User: A lysine on a helix of bacterial cytidine deaminase sits among aromatic and polar side chains of a nanobody. How do mutations change this interface?

Target: MNIEKLIKIAIENLKNSYSPYSKFKVSAVLETKEGELYTGVNIENASYPAGICAERVAIFKAISEGKKDFKRLVLIAEANNKLKIAYPCGICRQVLNEFKTNNFEIIVASSINNYKIYNIDELLPYSFGSKDMED

Starting nanobody: QVQLQESGGGLVQAGGSLRLSCAVSGIPISKITPYWYRQAPGKQRELVAIIKDDDSTNYADSAKGRFTISRDNTKNTVYLQMDNLKPEDTAVYYCNAFYDYRDYWGQGTQVTVSS

Model: That lysine is the target's K8, with numbering sequential along each chain, not by antibody convention. All structures and binding effects here are computed and may be mistaken.

User: Assess whether nanobody mutations T33K, Y35L and D53N damage binding.

Model: They do; predicted binding suffers greatly. In CDR1, T33 originally hydrogen-bonds to target E12 and Y35 rests against target K8, while CDR2's D53 pairs with target K15. The variant has no reliable placement, so the cause is unclear.

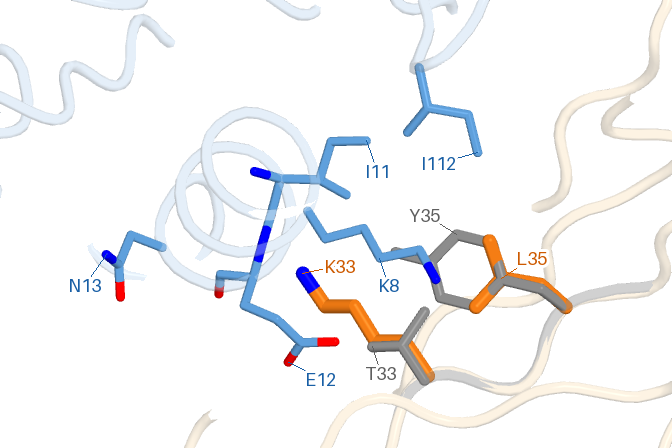
T33K and Y35L overlaid on the earlier pose near target K8 and E12, with old side chains gray, new ones orange and target residues blue. The close-ups each come from a single predicted structure, whose polar contacts are dashed; the description keeps to bonds found in a majority of the models.

User: Do Y35N, S56H and N96F improve binding?

Model: No, they make predicted binding much worse, and the pose is uncertain. Losing both Y35's ring and the hydrogen bond from CDR3's N96 plausibly unsettles target K8. CDR2's S56 only grazes target N81 beforehand.

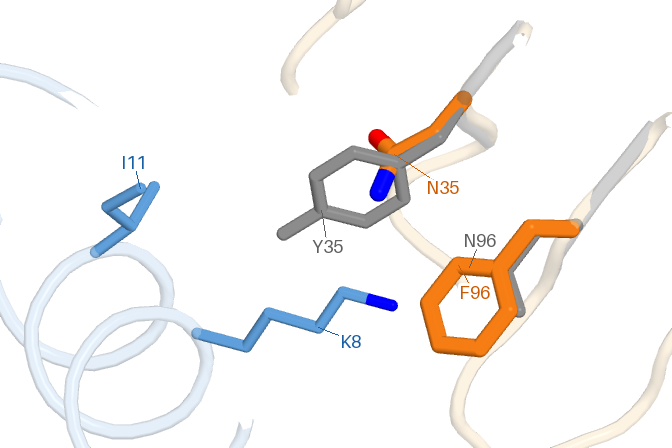
Y35N and N96F overlaid on the earlier pose near target K8 and I11.

User: How does binding shift, if at all, with T33N, Y101T and D103S?

Model: It shifts sharply downward in the prediction, without a dependable pose. CDR3 gives up Y101's ring, which covers target I9 and L37, and D103's charge, which pairs with target K8. The starting design remains the current lead.

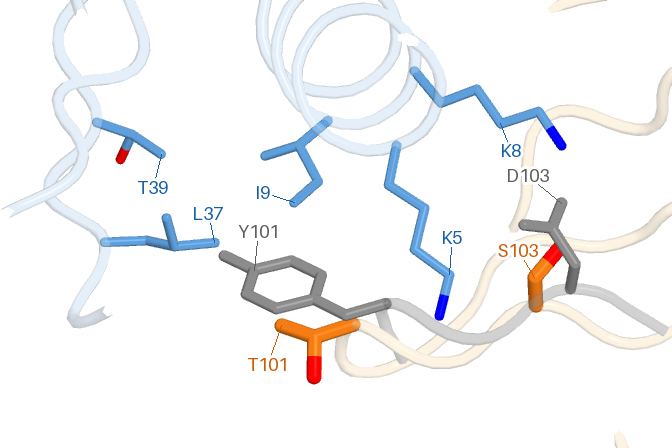
Y101T and D103S near target K8, I9 and L37.

User: Assess whether K52L, D53Q and N58Q, all in CDR2, damage binding.

Model: They don't; predicted binding improves greatly, making this the current lead. Position 52 trades a salt bridge with target E78 for packing against E78 and L83. Q53 touches target K15 without the former charge pairing, and the longer Q58 hydrogen-bonds to target L83's backbone. Binder D54 and S56 also gain bonds to target K25 and E78, respectively, suggesting a better overall loop fit.

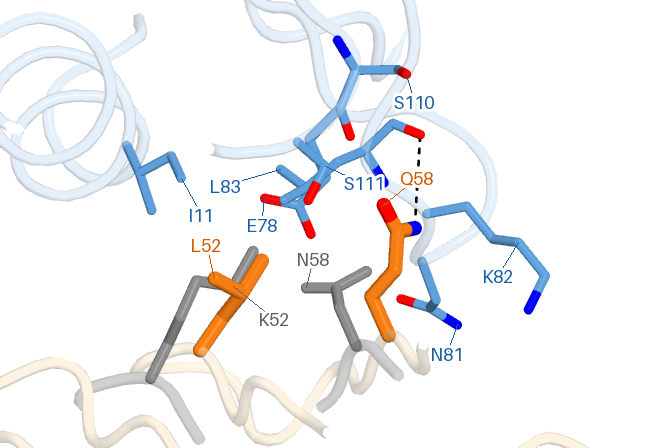
N58Q and K52L near target E78 and L83.

User: Do T33I, L52W and S56P improve binding?

Model: No, they make predicted binding worse. I33 presses against target I11 and E12, and W52 reaches target L14. But proline lacks serine's hydroxyl for bonding to target E78 and N81, and binder D54 loses its salt bridge. The added packing apparently fails to compensate.

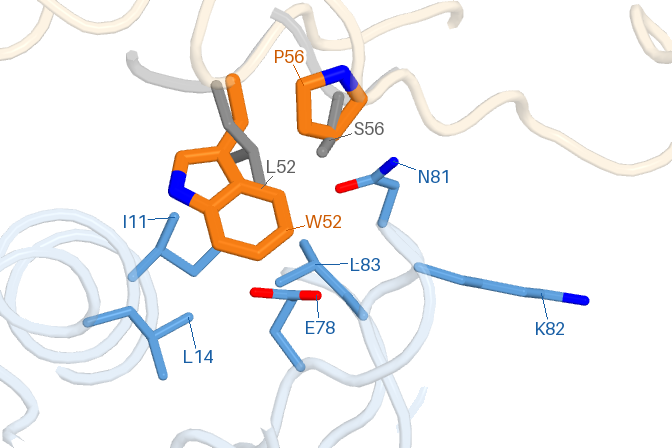
L52W and S56P near target L14, E78 and N81.

User: What happens with Y35S, Q58W and Y101F?

Model: Predicted binding falls steeply, leaving no trustworthy pose. This step removes Y35's ring from target K8 and I112, Q58's amide from target L83, and Y101's hydroxyl. Their effects cannot be separated.

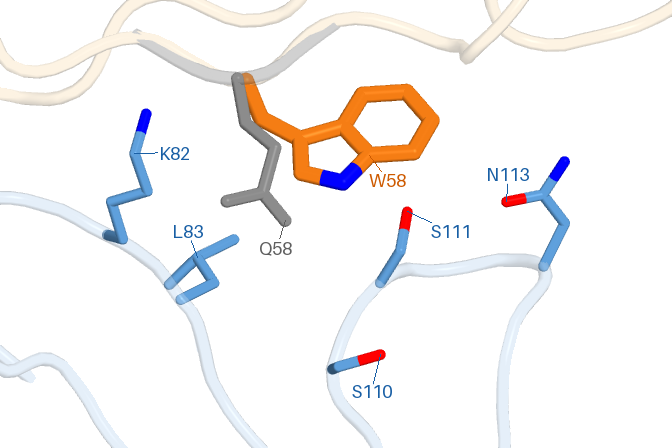
Q58W overlaid on the earlier pose near target L83 and S111.

User: Assess whether D54S, S56V and Y99R damage binding.

Model: They don't; predicted binding improves, and this becomes the current lead. S54 gives up the salt bridge with target K25, but replaces a like-charge encounter with target E78 by a hydrogen bond, plausibly relieving repulsion. V56 trades hydrogen bonds for packing against target E78, N81 and K82. CDR3's R99 merely brushes target E12.

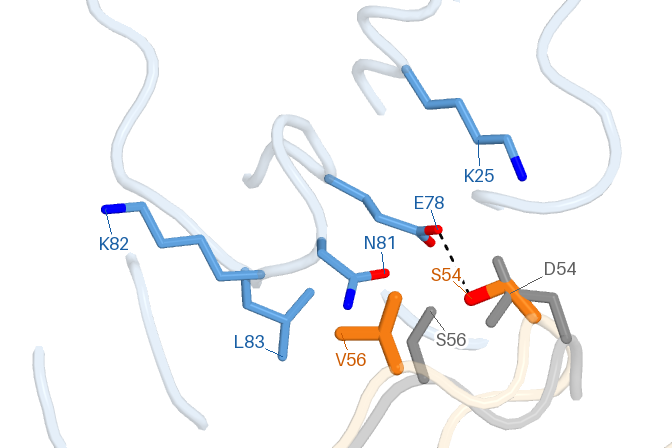
S56V and D54S near target K25, E78 and N81.

User: Do S54M, F98Y and Y101F improve binding?

Model: No, predicted binding is much worse, with no convincing placement. Methionine cannot reproduce S54's bond to target E78. In CDR3, position 98 adds a hydroxyl to a ring lying against target K5, K8 and I9, while position 101 loses one. Any could be responsible.

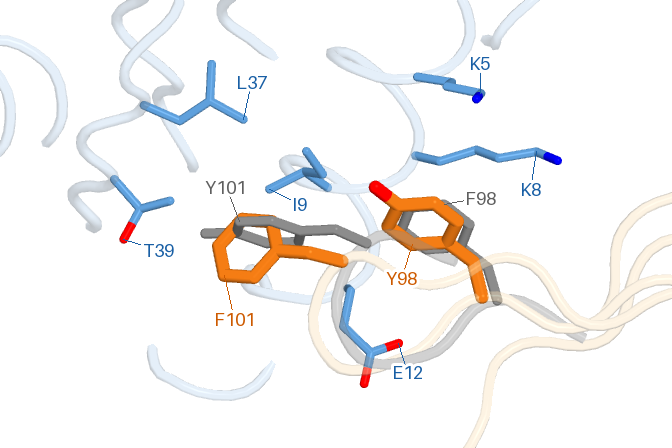
F98Y and Y101F near target K5, K8, I9 and L37.

User: How does binding shift with K31L, T57I and D100L?

Model: It hardly shifts in the prediction, so the current lead stays. These positions, spread across the three CDRs, lack stable target contacts, and afterward L31 only skims target E12.

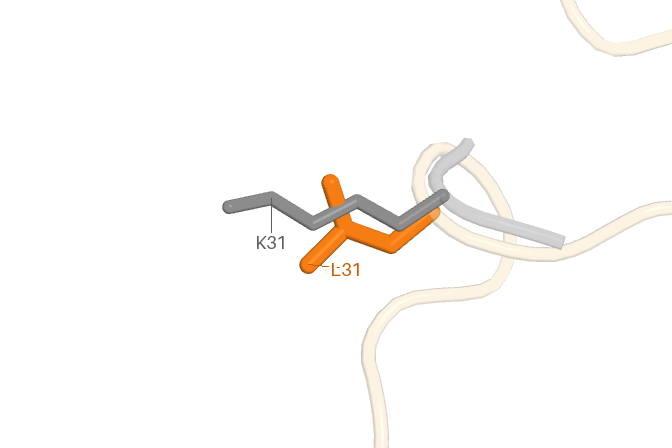
K31L, with no target residue close enough to draw.

User: Assess whether L52I, F98N and D100N damage binding.

Model: They do; predicted binding suffers badly. I52 keeps leucine's contacts and adds target I11, while position 100 stays uninvolved. The small, polar N98 retains target K8 but loses K5 and I9, and binder D103 no longer pairs with K5. The missing ring is the likeliest cause.

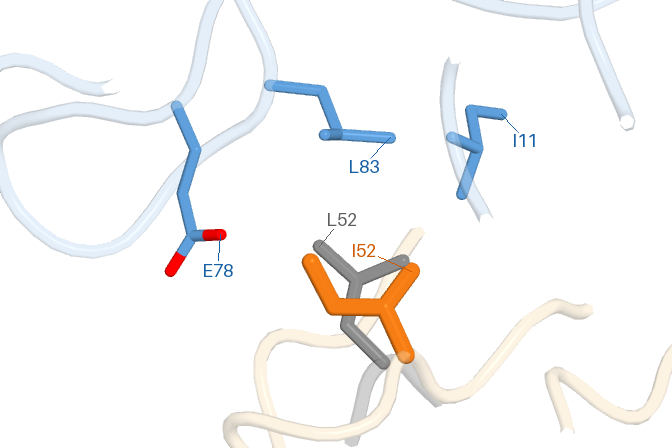
L52I near target I11, E78 and L83.

User: Do P28A, Q53E and D55G improve binding?

Model: No, they are predicted to be roughly neutral and aren't kept. E53 adds a salt bridge to its contact with target K15, perhaps worth little given the cost of shedding water. Positions 28 and 55 stay out of contact.

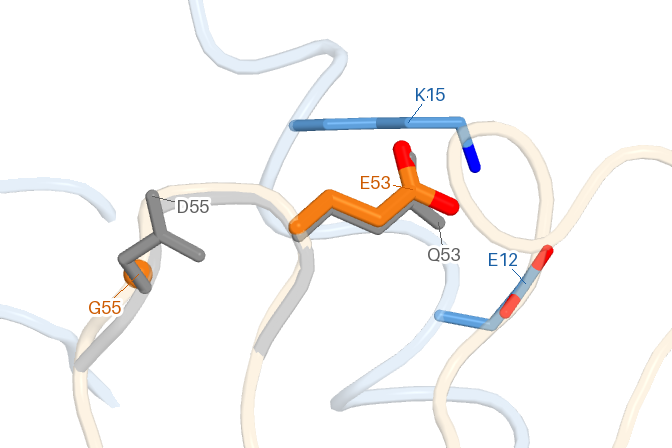
Q53E and D55G near target E12 and K15.

User: How does binding shift with P28A, I29V and P34T?

Model: It shifts upward in the prediction, giving a new current lead. None of these CDR1 residues steadily touches the target before or after, though binder D100 gains a backbone hydrogen bond to target E12. Removing prolines may let the loops settle differently, but the contacts don't establish why.

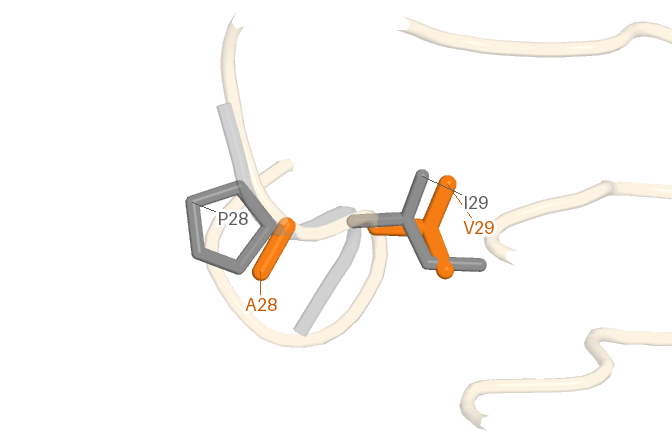
P28A and I29V, with no target residue close enough to draw.

User: Assess whether Q53V, N96L and D103S damage binding.

Model: They do; predicted binding drops sharply. V53 still meets target K15, but L96 cannot hydrogen-bond to target K8, and S103 loses the salt bridges to target K5 and K8. Depriving these lysines of polar partners probably explains it.

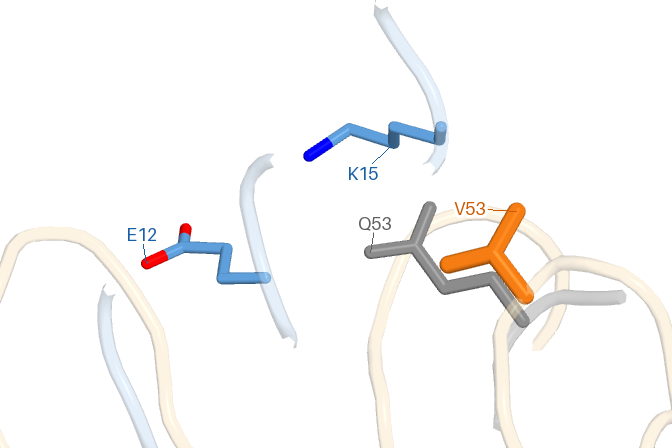
Q53V near target E12 and K15.

User: Do S54T, Q58G and D100N improve binding?

Model: No, they make predicted binding worse. In the current lead, Q58 hydrogen-bonds to target S111 and the backbone of S110, and glycine has no side chain to do so. T54 loses the bond to target E78. N100 removes a like charge near target E12, but also loses its backbone bond there.

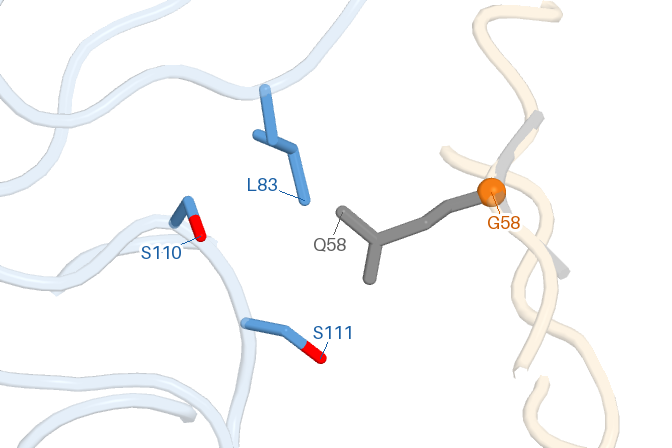
Q58G near target L83, S110 and S111.

User: How does binding shift with Q53E, V56A and D103E?

Model: Predicted binding barely moves, and the current lead stands. E53 pairs with target K15, the smaller A56 loses target K82, and E103 keeps its salt bridge to target K8 but not K5. Gains and losses may cancel.

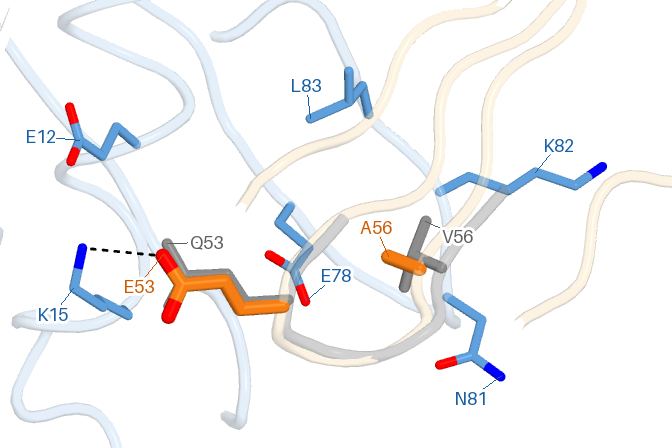
V56A and Q53E near target K15, E78, N81 and K82.

User: Assess whether S54T, F98N and D103E damage binding.

Model: They do; predicted binding suffers greatly. T54 keeps the bond to target E78 here, and E103 pairs with target K8 alone, as in the previous, neutral step. That points toward N98, which again abandons target K5 and I9.

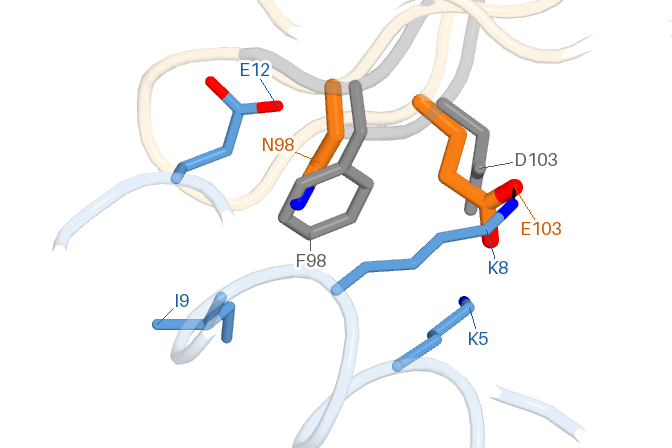
F98N and D103E near target K5, K8 and I9.

User: Which design is best overall?

Model: The one carrying P28A, I29V, P34T, K52L, D53Q, D54S, S56V, N58Q and Y99R. It is predicted to bind far better than the start, with a confidently modelled interface.

Final nanobody: QVQLQESGGGLVQAGGSLRLSCAVSGIAVSKITTYWYRQAPGKQRELVAIILQSDVTQYADSAKGRFTISRDNTKNTVYLQMDNLKPEDTAVYYCNAFRDYRDYWGQGTQVTVSS

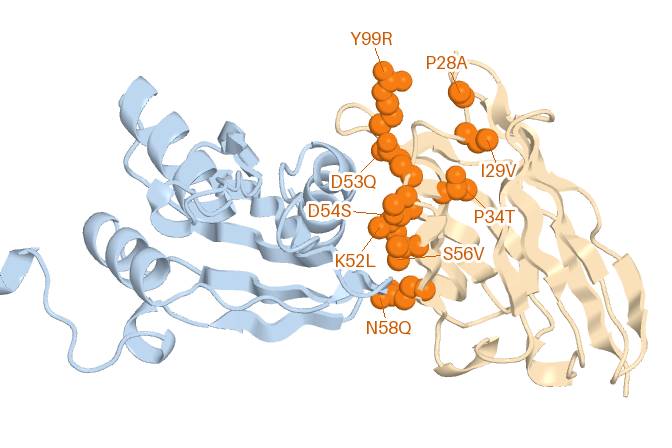
The whole final complex, target pale blue and binder pale orange, with changed side chains as orange spheres.

User: What does this target want from a binder?

Model: The predictions favor surrounding target K8 with rings at binder positions 35 and 98, hydrogen bonds from Y37 and N96, and an acid at 103. Binder Y101 covers target I9 and L37, while framework Y37 and L47 rest against target I112.

In CDR2, they favor leucine at 52 against target I11 and L83, a small neutral hydrogen-bond donor at 54 for target E78, a compact nonpolar residue at 56, and glutamine at 58 for target S110 and S111. Position 53 accepts glutamine or glutamate.

Because mutations come in groups, individual preferences are inferences. The predictions argue against shrinking the interface aromatics, stripping target K8 of polar partners, or placing an acid beside target E78.